# Editing a minibinder against a YHS domain-containing protein

The target is a YHS domain-containing protein from Stappiaceae.

Target sequence: MNIGRKFAVAAAFAIALMGQASADEVLYGKTLVNTLYSDEGVAIRGYDPVAYFTEGKPVKGSKEHHFDYKGATWVFASAHNRDLFAAHPEKYEPAYGGYCAFGAGNGYLVKTEPEAFTIVDGKLYLNYNVDVSKKFNADLHGRIALAEKNWPELKAKVSH

Starting binder: MKMITFEHILSLELEEAKELRKVMDKIEKKNKGLKLDENEEEMHKYLVAIYKNPELAEIYGISEEDYEKFKKVFEKLKKLAQ

A model of the two together, with the target as the first chain:
Amino acid sequence: MNIGRKFAVAAAFAIALMGQASADEVLYGKTLVNTLYSDEGVAIRGYDPVAYFTEGKPVKGSKEHHFDYKGATWVFASAHNRDLFAAHPEKYEPAYGGYCAFGAGNGYLVKTEPEAFTIVDGKLYLNYNVDVSKKFNADLHGRIALAEKNWPELKAKVSH
Amino acid sequence: MKMITFEHILSLELEEAKELRKVMDKIEKKNKGLKLDENEEEMHKYLVAIYKNPELAEIYGISEEDYEKFKKVFEKLKKLAQ
Repeated sequence: MNIGRKFAVAAAFAIALMGQASADEVLYGKTLVNTLYSDEGVAIRGYDPVAYFTEGKPVKGSKEHHFDYKGATWVFASAHNRDLFAAHPEKYEPAYGGYCAFGAGNGYLVKTEPEAFTIVDGKLYLNYNVDVSKKFNADLHGRIALAEKNWPELKAKVSH
Repeated sequence: MKMITFEHILSLELEEAKELRKVMDKIEKKNKGLKLDENEEEMHKYLVAIYKNPELAEIYGISEEDYEKFKKVFEKLKKLAQ
């Protein structure tokens, strides 16, 4: 296993050197990130995760502005957004690897649509489509609690 | 019958979703590398096959109790698809 050696060189390598945690936790590069309906390991269909926070809407990124993180390629609308993400990825990355948050609460890891998003308490949640996002929002606390309960098992099933 | 989609399975109640997950887990265990959550067509094909063929459920190690619960969930999915 060489996940610590395959982290994004600057940031993930420094984190691994802090001597953290169980083998699963040191496997940052194996944490599942949603790359469904994307080219060649691009996260969240190529939409800029920072722009959801700064612009409040889905914005396509460009491979010209990219950052490798958790085994996927993240793309950004600007070098500025890329640099924000690289400095604080935990702040901008979507919950549950960027899979459908409602689906995670029901035990599924399914695709999302860029328009189907919710930001709550500084965290980005993506959903299957706008109608599912409405269901998620109608019981936000309950749906998040379900997804949080399920996520460790779901992550383990796909990471390996 | 019409294809069962992810939107249909996302409309299931929590307990129904848990029963479906059990069956999907058994299918995925017998078919290394298969991830039914990632492919609607594959999910549909396997669920239909299990529903129509109780002996296939046995081969996948699905208990009679879990198969009966799955049948009820599948019948709901069939209605939703129509």

All structures and effects on binding described here are computed predictions, not measurements.

## 1. R21T

R21T, in binder helix 2, ranks far worse than the starting design. The arginine sits near the like charge of target K157, so removing it might seem helpful, yet the threonine mutant cannot be placed reliably on the target. The long side chain may supply something that outweighs the repulsion, and R21 stays.

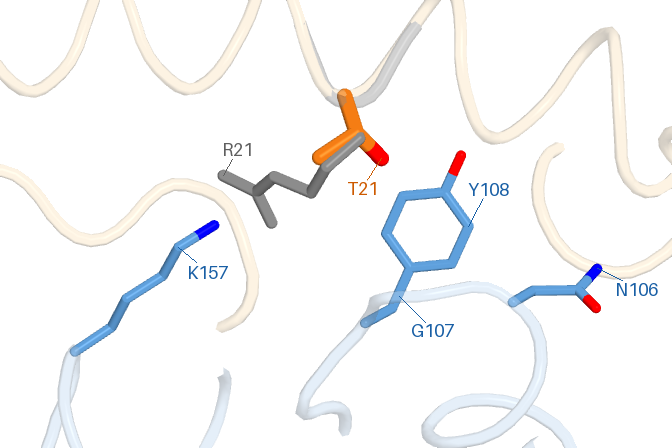
R21T overlaid on the earlier pose, with the old side chain gray, the new one orange, and target N106, G107, Y108 and K157 blue. Throughout, dashed lines are the polar contacts of just the one model drawn; some don't hold up in repeat predictions, and the text doesn't count them.

## 2. E42I

E42I, in helix 3, is predicted to stabilize the complex. The binder shifts, but neither side chain has a steady partner on the target, so direct contacts do not explain the gain. This mutant becomes the best design so far.

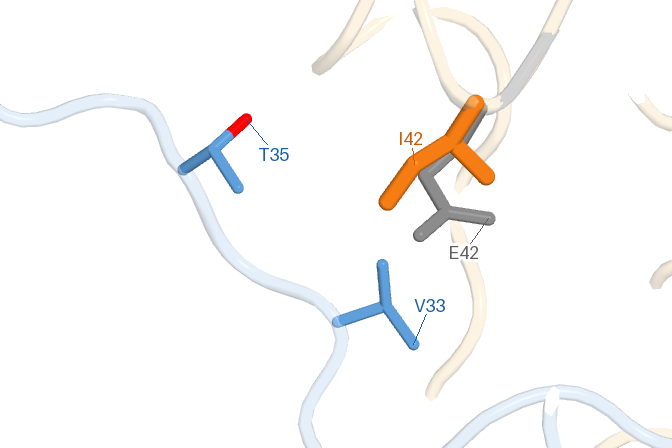
E42I near target V33 and T35, with the old binder overlaid on the new pose.

## 3. N31Y

The loop edit N31Y brings a predicted loss against the best design so far. Asparagine only grazes target L27, and tyrosine finds no lasting contact as the pose changes. The cause is unclear, and the edit is dropped.

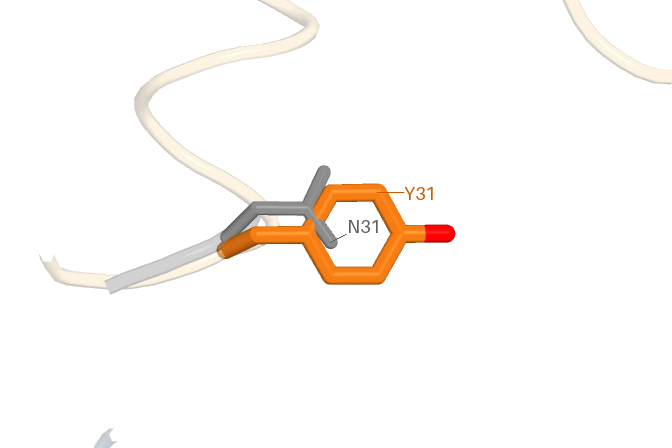
N31Y, with the old binder overlaid on the new pose.

## 4. L34F

With L34F, in the same loop, predicted affinity decreases. Leucine has no steady target contact, whereas phenylalanine rests against target G19 in a shifted pose. An added contact need not improve the overall fit, and L34 is retained.

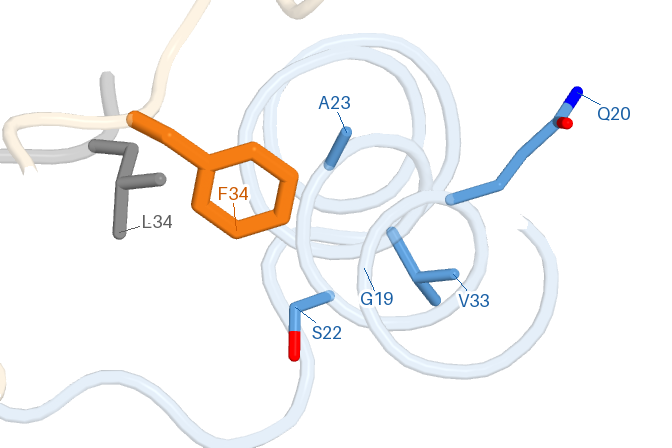
L34F with target G19, Q20, S22, A23 and V33.

## 5. R21Y

R21Y is predicted to destabilize the complex greatly and is discarded. In the best design so far, this helix 2 arginine lies against target G107 and Y108, while the tyrosine mutant has no dependable pose. Since both a small residue and an aromatic one fail here, the site may need arginine's flexible reach or its polar tip.

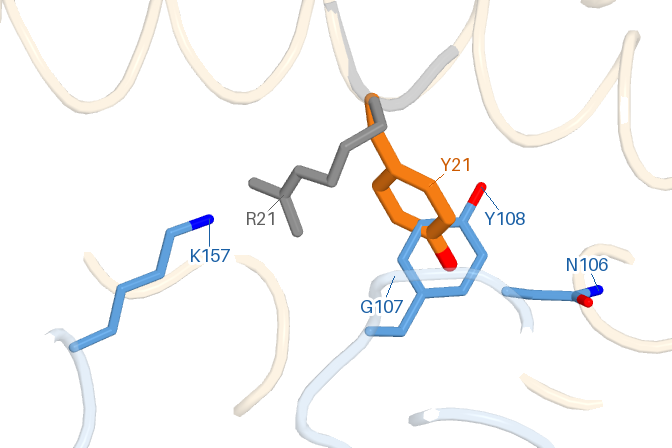
R21Y overlaid on the earlier pose, with target N106, G107, Y108 and K157.

## 6. D37F

The predicted effect of the loop edit D37F is strongly negative. Aspartate touches target L109 and hydrogen-bonds to its backbone. Phenylalanine spreads over target Y108, L109 and V110 but cannot make that bond. As the binder moves, its R21 gains a salt bridge to target E153, and its K35 loses a hydrogen bond to the backbone of target K157. Broader packing apparently cannot replace the polar anchoring, so D37 stays.

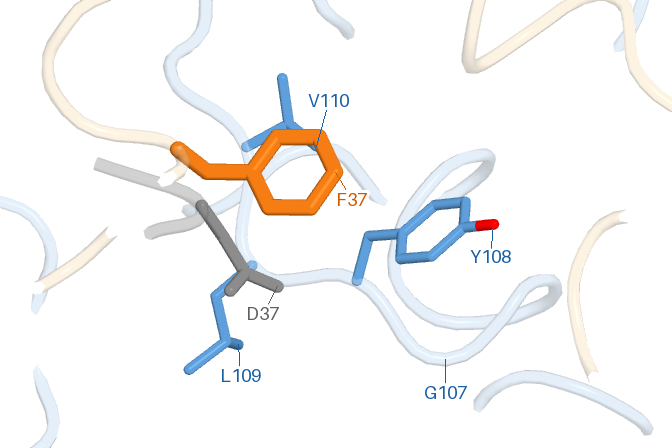
D37F with target G107, Y108, L109 and V110.

## 7. M3K, D37F and E55K

Together, M3K, D37F and E55K rank worse, and none is kept. Binder F37 again trades the hydrogen bond for packing in a shifted pose. Loop position 3 has no steady contact either way, while position 55 in helix 4 goes from brushing target R5 and A8 to lying against target F7. The loss is milder than with D37F alone, so one or both lysines may compensate in part.

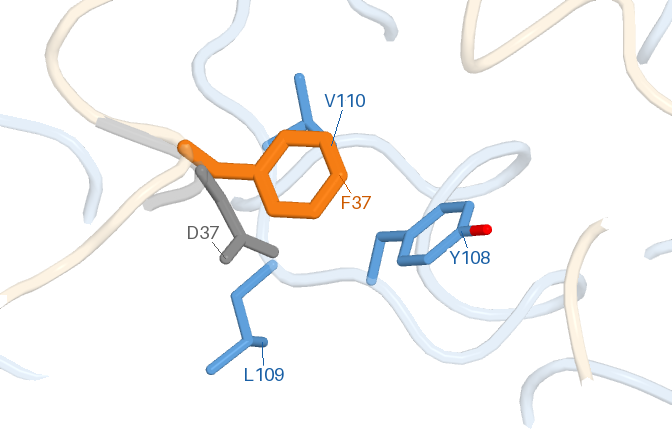
D37F with target Y108, L109 and V110, the old binder overlaid on the new pose.

## 8. S11D, N31S and E38F

Combining S11D, N31S and E38F gives a predicted gain. In helix 1, D11 turns a faint contact with target K135 into a salt bridge. Loop residue 31 now grazes target A21 instead of L27. At loop position 38, glutamate hardly reaches target V33 and Y99, but phenylalanine nestles against target Y99, L109 and V158, a largely hydrophobic patch suited to a ring.

The pose also adjusts, bringing binder D37, I42 and Y46 against target Y108, Q20 and L17, respectively. This mutant alone cannot show which edit matters, and all three pass into the best design so far.

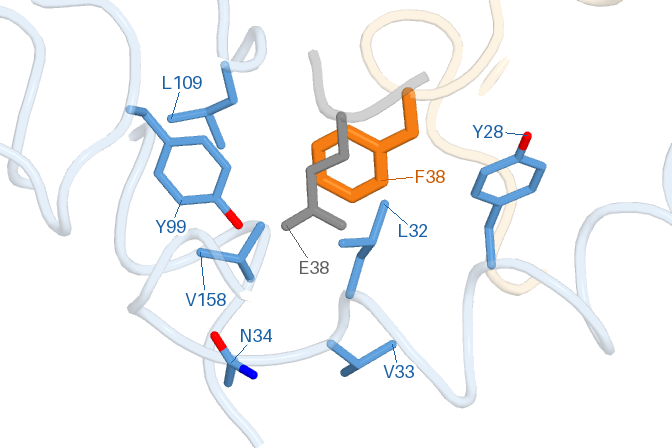
E38F with nearby target residues, including V33, Y99, L109 and V158.

## 9. D11S

The reversion D11S leaves predicted affinity about the same. The salt bridge to target K135 fades to a light touch, and binder I42 leaves target Q20. The bridge seems to add little, perhaps because water competes well for surface charges. The best design so far keeps D11.

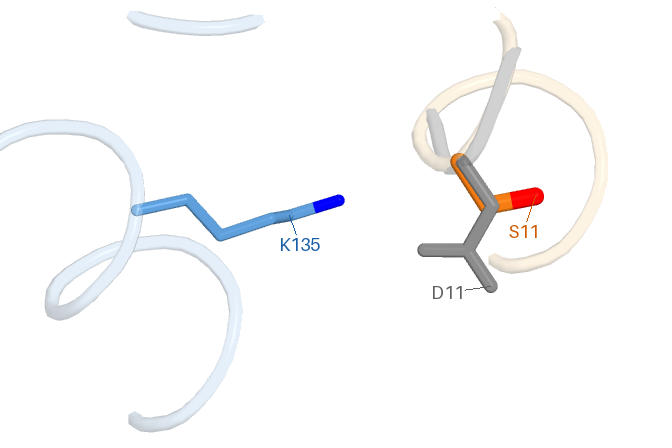
D11S with target K135.

## 10. K32P, D37E and E55K

K32P, D37E and E55K produce a large predicted loss and are set aside. Loop position 32 and helix 4 position 55 have no steady target partners before or after. At loop position 37, the longer glutamate still touches target L109 but gives up the bond to its backbone and the packing against target Y108.

The binder moves, forming hydrogen bonds to target Y128 and N129 while its R21 leaves target G107. Side-chain length at position 37 may matter, although proline could also distort the loop.

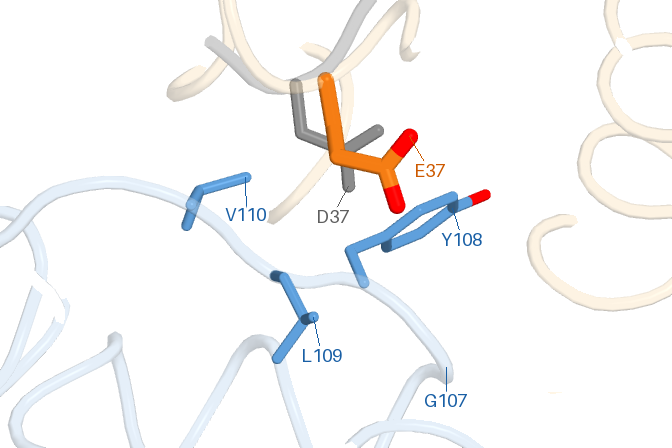
D37E with target G107, Y108, L109 and V110.

## 11. L10Y

Predicted affinity decreases sharply with L10Y, in helix 1. Leucine fits against target V110, Y128 and V132, and its backbone hydrogen-bonds to target K135. Tyrosine loses the V110 contact and that bond, reaching instead to target C100, F102 and G103. Despite new polar contacts elsewhere, binder L14 and A17 lose their packing against target N106. The larger ring probably pushes the binder out of position, and L10 stays.

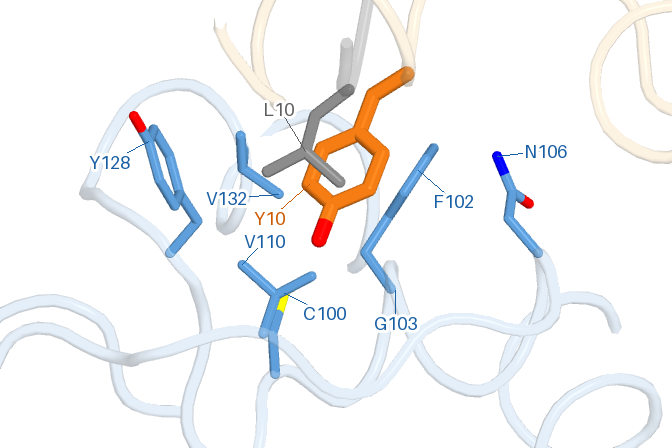
L10Y with target C100, F102, G103, N106, V110, Y128 and V132.

## 12. L10M, A17F and F38E

The mutant carrying L10M, A17F and F38E ranks far worse and is rejected. No reliable pose emerges, so only the old contacts offer clues. In helix 2, A17 sits against target N106 and Y108, where a ring may not fit. The other edits alter L10's hydrophobic contact and put a charge in place of F38's ring. Any of them could contribute.

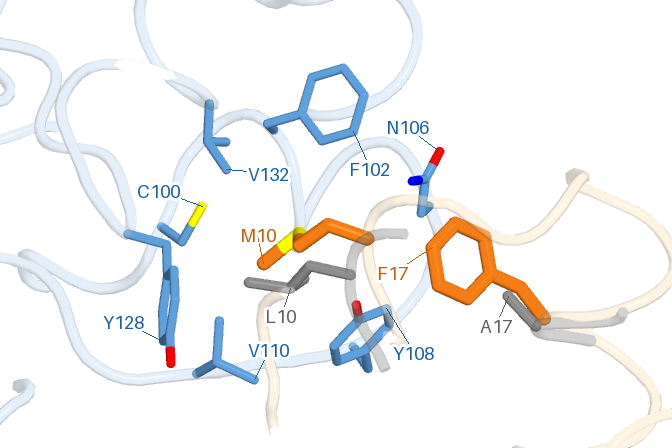
L10M and A17F with nearby target residues, including N106, Y108, V110, Y128 and V132.

## 13. F38V, I42S and Y60R

For F38V, I42S and Y60R, the predicted effect is negative, and none is carried forward. Valine only skims target L109, where phenylalanine also reaches target Y99 and V158. Binder S42 loses the contact with target Q20, and position 60 in helix 4 has no steady partner either way. In the altered pose, helix 2 loses contacts with target Y108. Poorer filling of the hydrophobic patch is a plausible cause, but it is not isolated here.

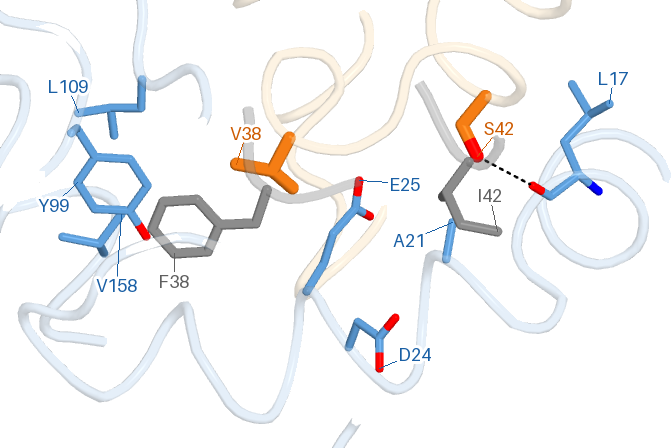
F38V and I42S with nearby target residues, including L17, Y99, L109 and V158.

## 14. S31N

The reversion S31N ranks about level with the best design so far, which keeps S31. The loop residue swaps a glancing contact with target A21 for one with A16, and contacts around target Y108 rearrange. Since undoing either S11D or N31S changes little, E38F is the likeliest source of the gain in mutant 8.

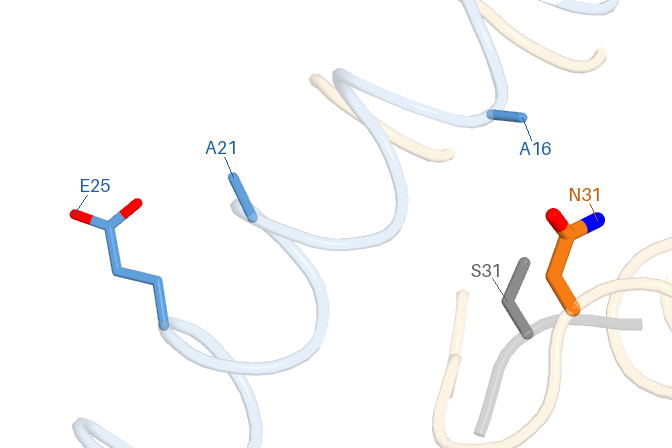
S31N with target A16, A21 and E25.

## 15. L12I

L12I, in the loop after helix 1, has a roughly neutral predicted effect and is not adopted. Both side chains only brush target N106 and Y108. The pose shifts, but this marginal position seems to tolerate either of these similar hydrophobic residues.

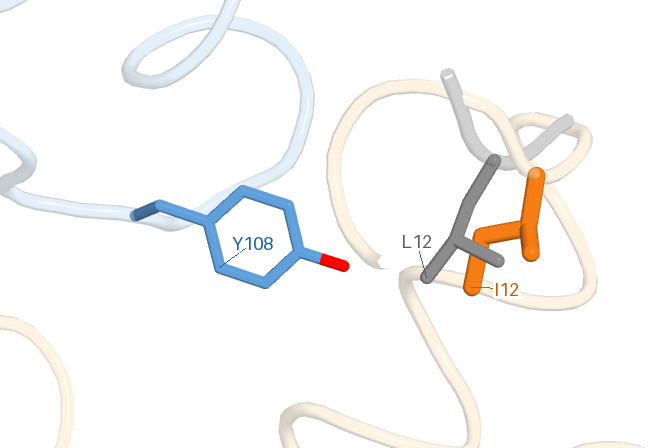
L12I with target Y108.

## 16. N53Y

With N53Y, in the loop before helix 4, the ranking is essentially unchanged. Neither residue makes a lasting target contact. Binder A17 and R21 lose interactions around target G107 and Y108 as the pose moves, with no evident net cost. The edit is not kept.

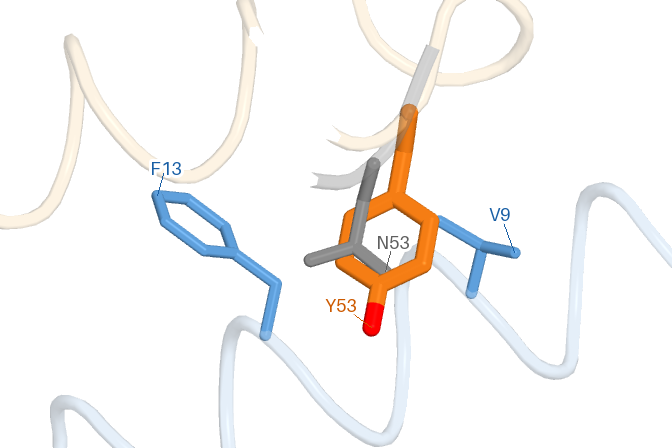
N53Y with target V9 and F13.

## 17. N53V

With N53V, predicted affinity increases, and the edit is kept. Like asparagine and tyrosine at this loop position, valine has no steady target partner. In the shifted pose, binder F6 moves from target Y128 to Y108, and the backbone of binder R21 hydrogen-bonds to Y108, while binder A17 stops packing there. The effect may be indirect, as the contacts do not clearly explain it.

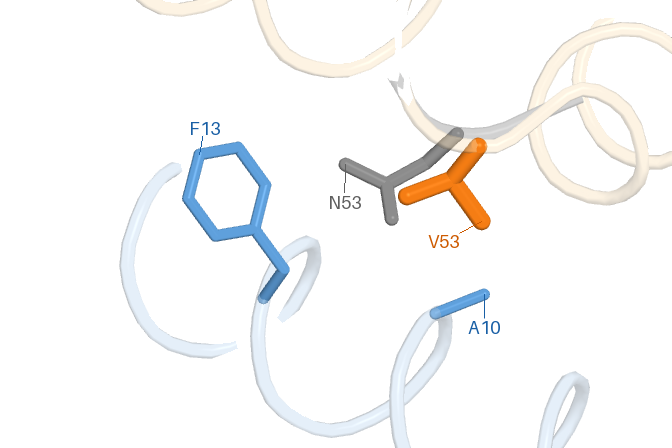
N53V with target A10 and F13.

## What the predictions favor

The best design overall carries S11D, N31S, E38F, E42I and N53V. It ranks far better than the start, and its interface is predicted with confidence.

Final binder: MKMITFEHILDLELEEAKELRKVMDKIEKKSKGLKLDFNEEIMHKYLVAIYKVPELAEIYGISEEDYEKFKKVFEKLKKLAQ

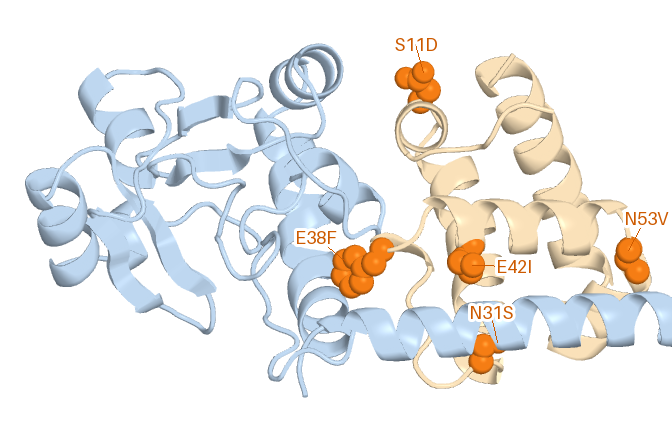
The final complex, with the target pale blue, the binder pale orange and side chains that differ from the start as orange spheres.

The predictions favor a binder that covers the target's N106 to V110 stretch and the hydrophobic surface beside it. Binder F6, I9 and M24 lie against target Y108, and binder L14 and A17 against target N106, though none is edited alone. The evidence is firmer for leucine at binder position 10, a long arginine at 21 and a short aspartate at 37, the last two hydrogen-bonding to the target backbone at G107 and L109. A large hydrophobic ring at binder position 38 appears to suit target Y99, L109 and V158.

Isoleucine at binder position 42 and valine at 53 are favored for unclear reasons, while the salt bridge to target K135 seems optional. The predictions disfavor aromatic rings at binder positions 10, 21 and 37, shortening R21 to threonine, and trading a hydrogen bond to the target backbone for more packing.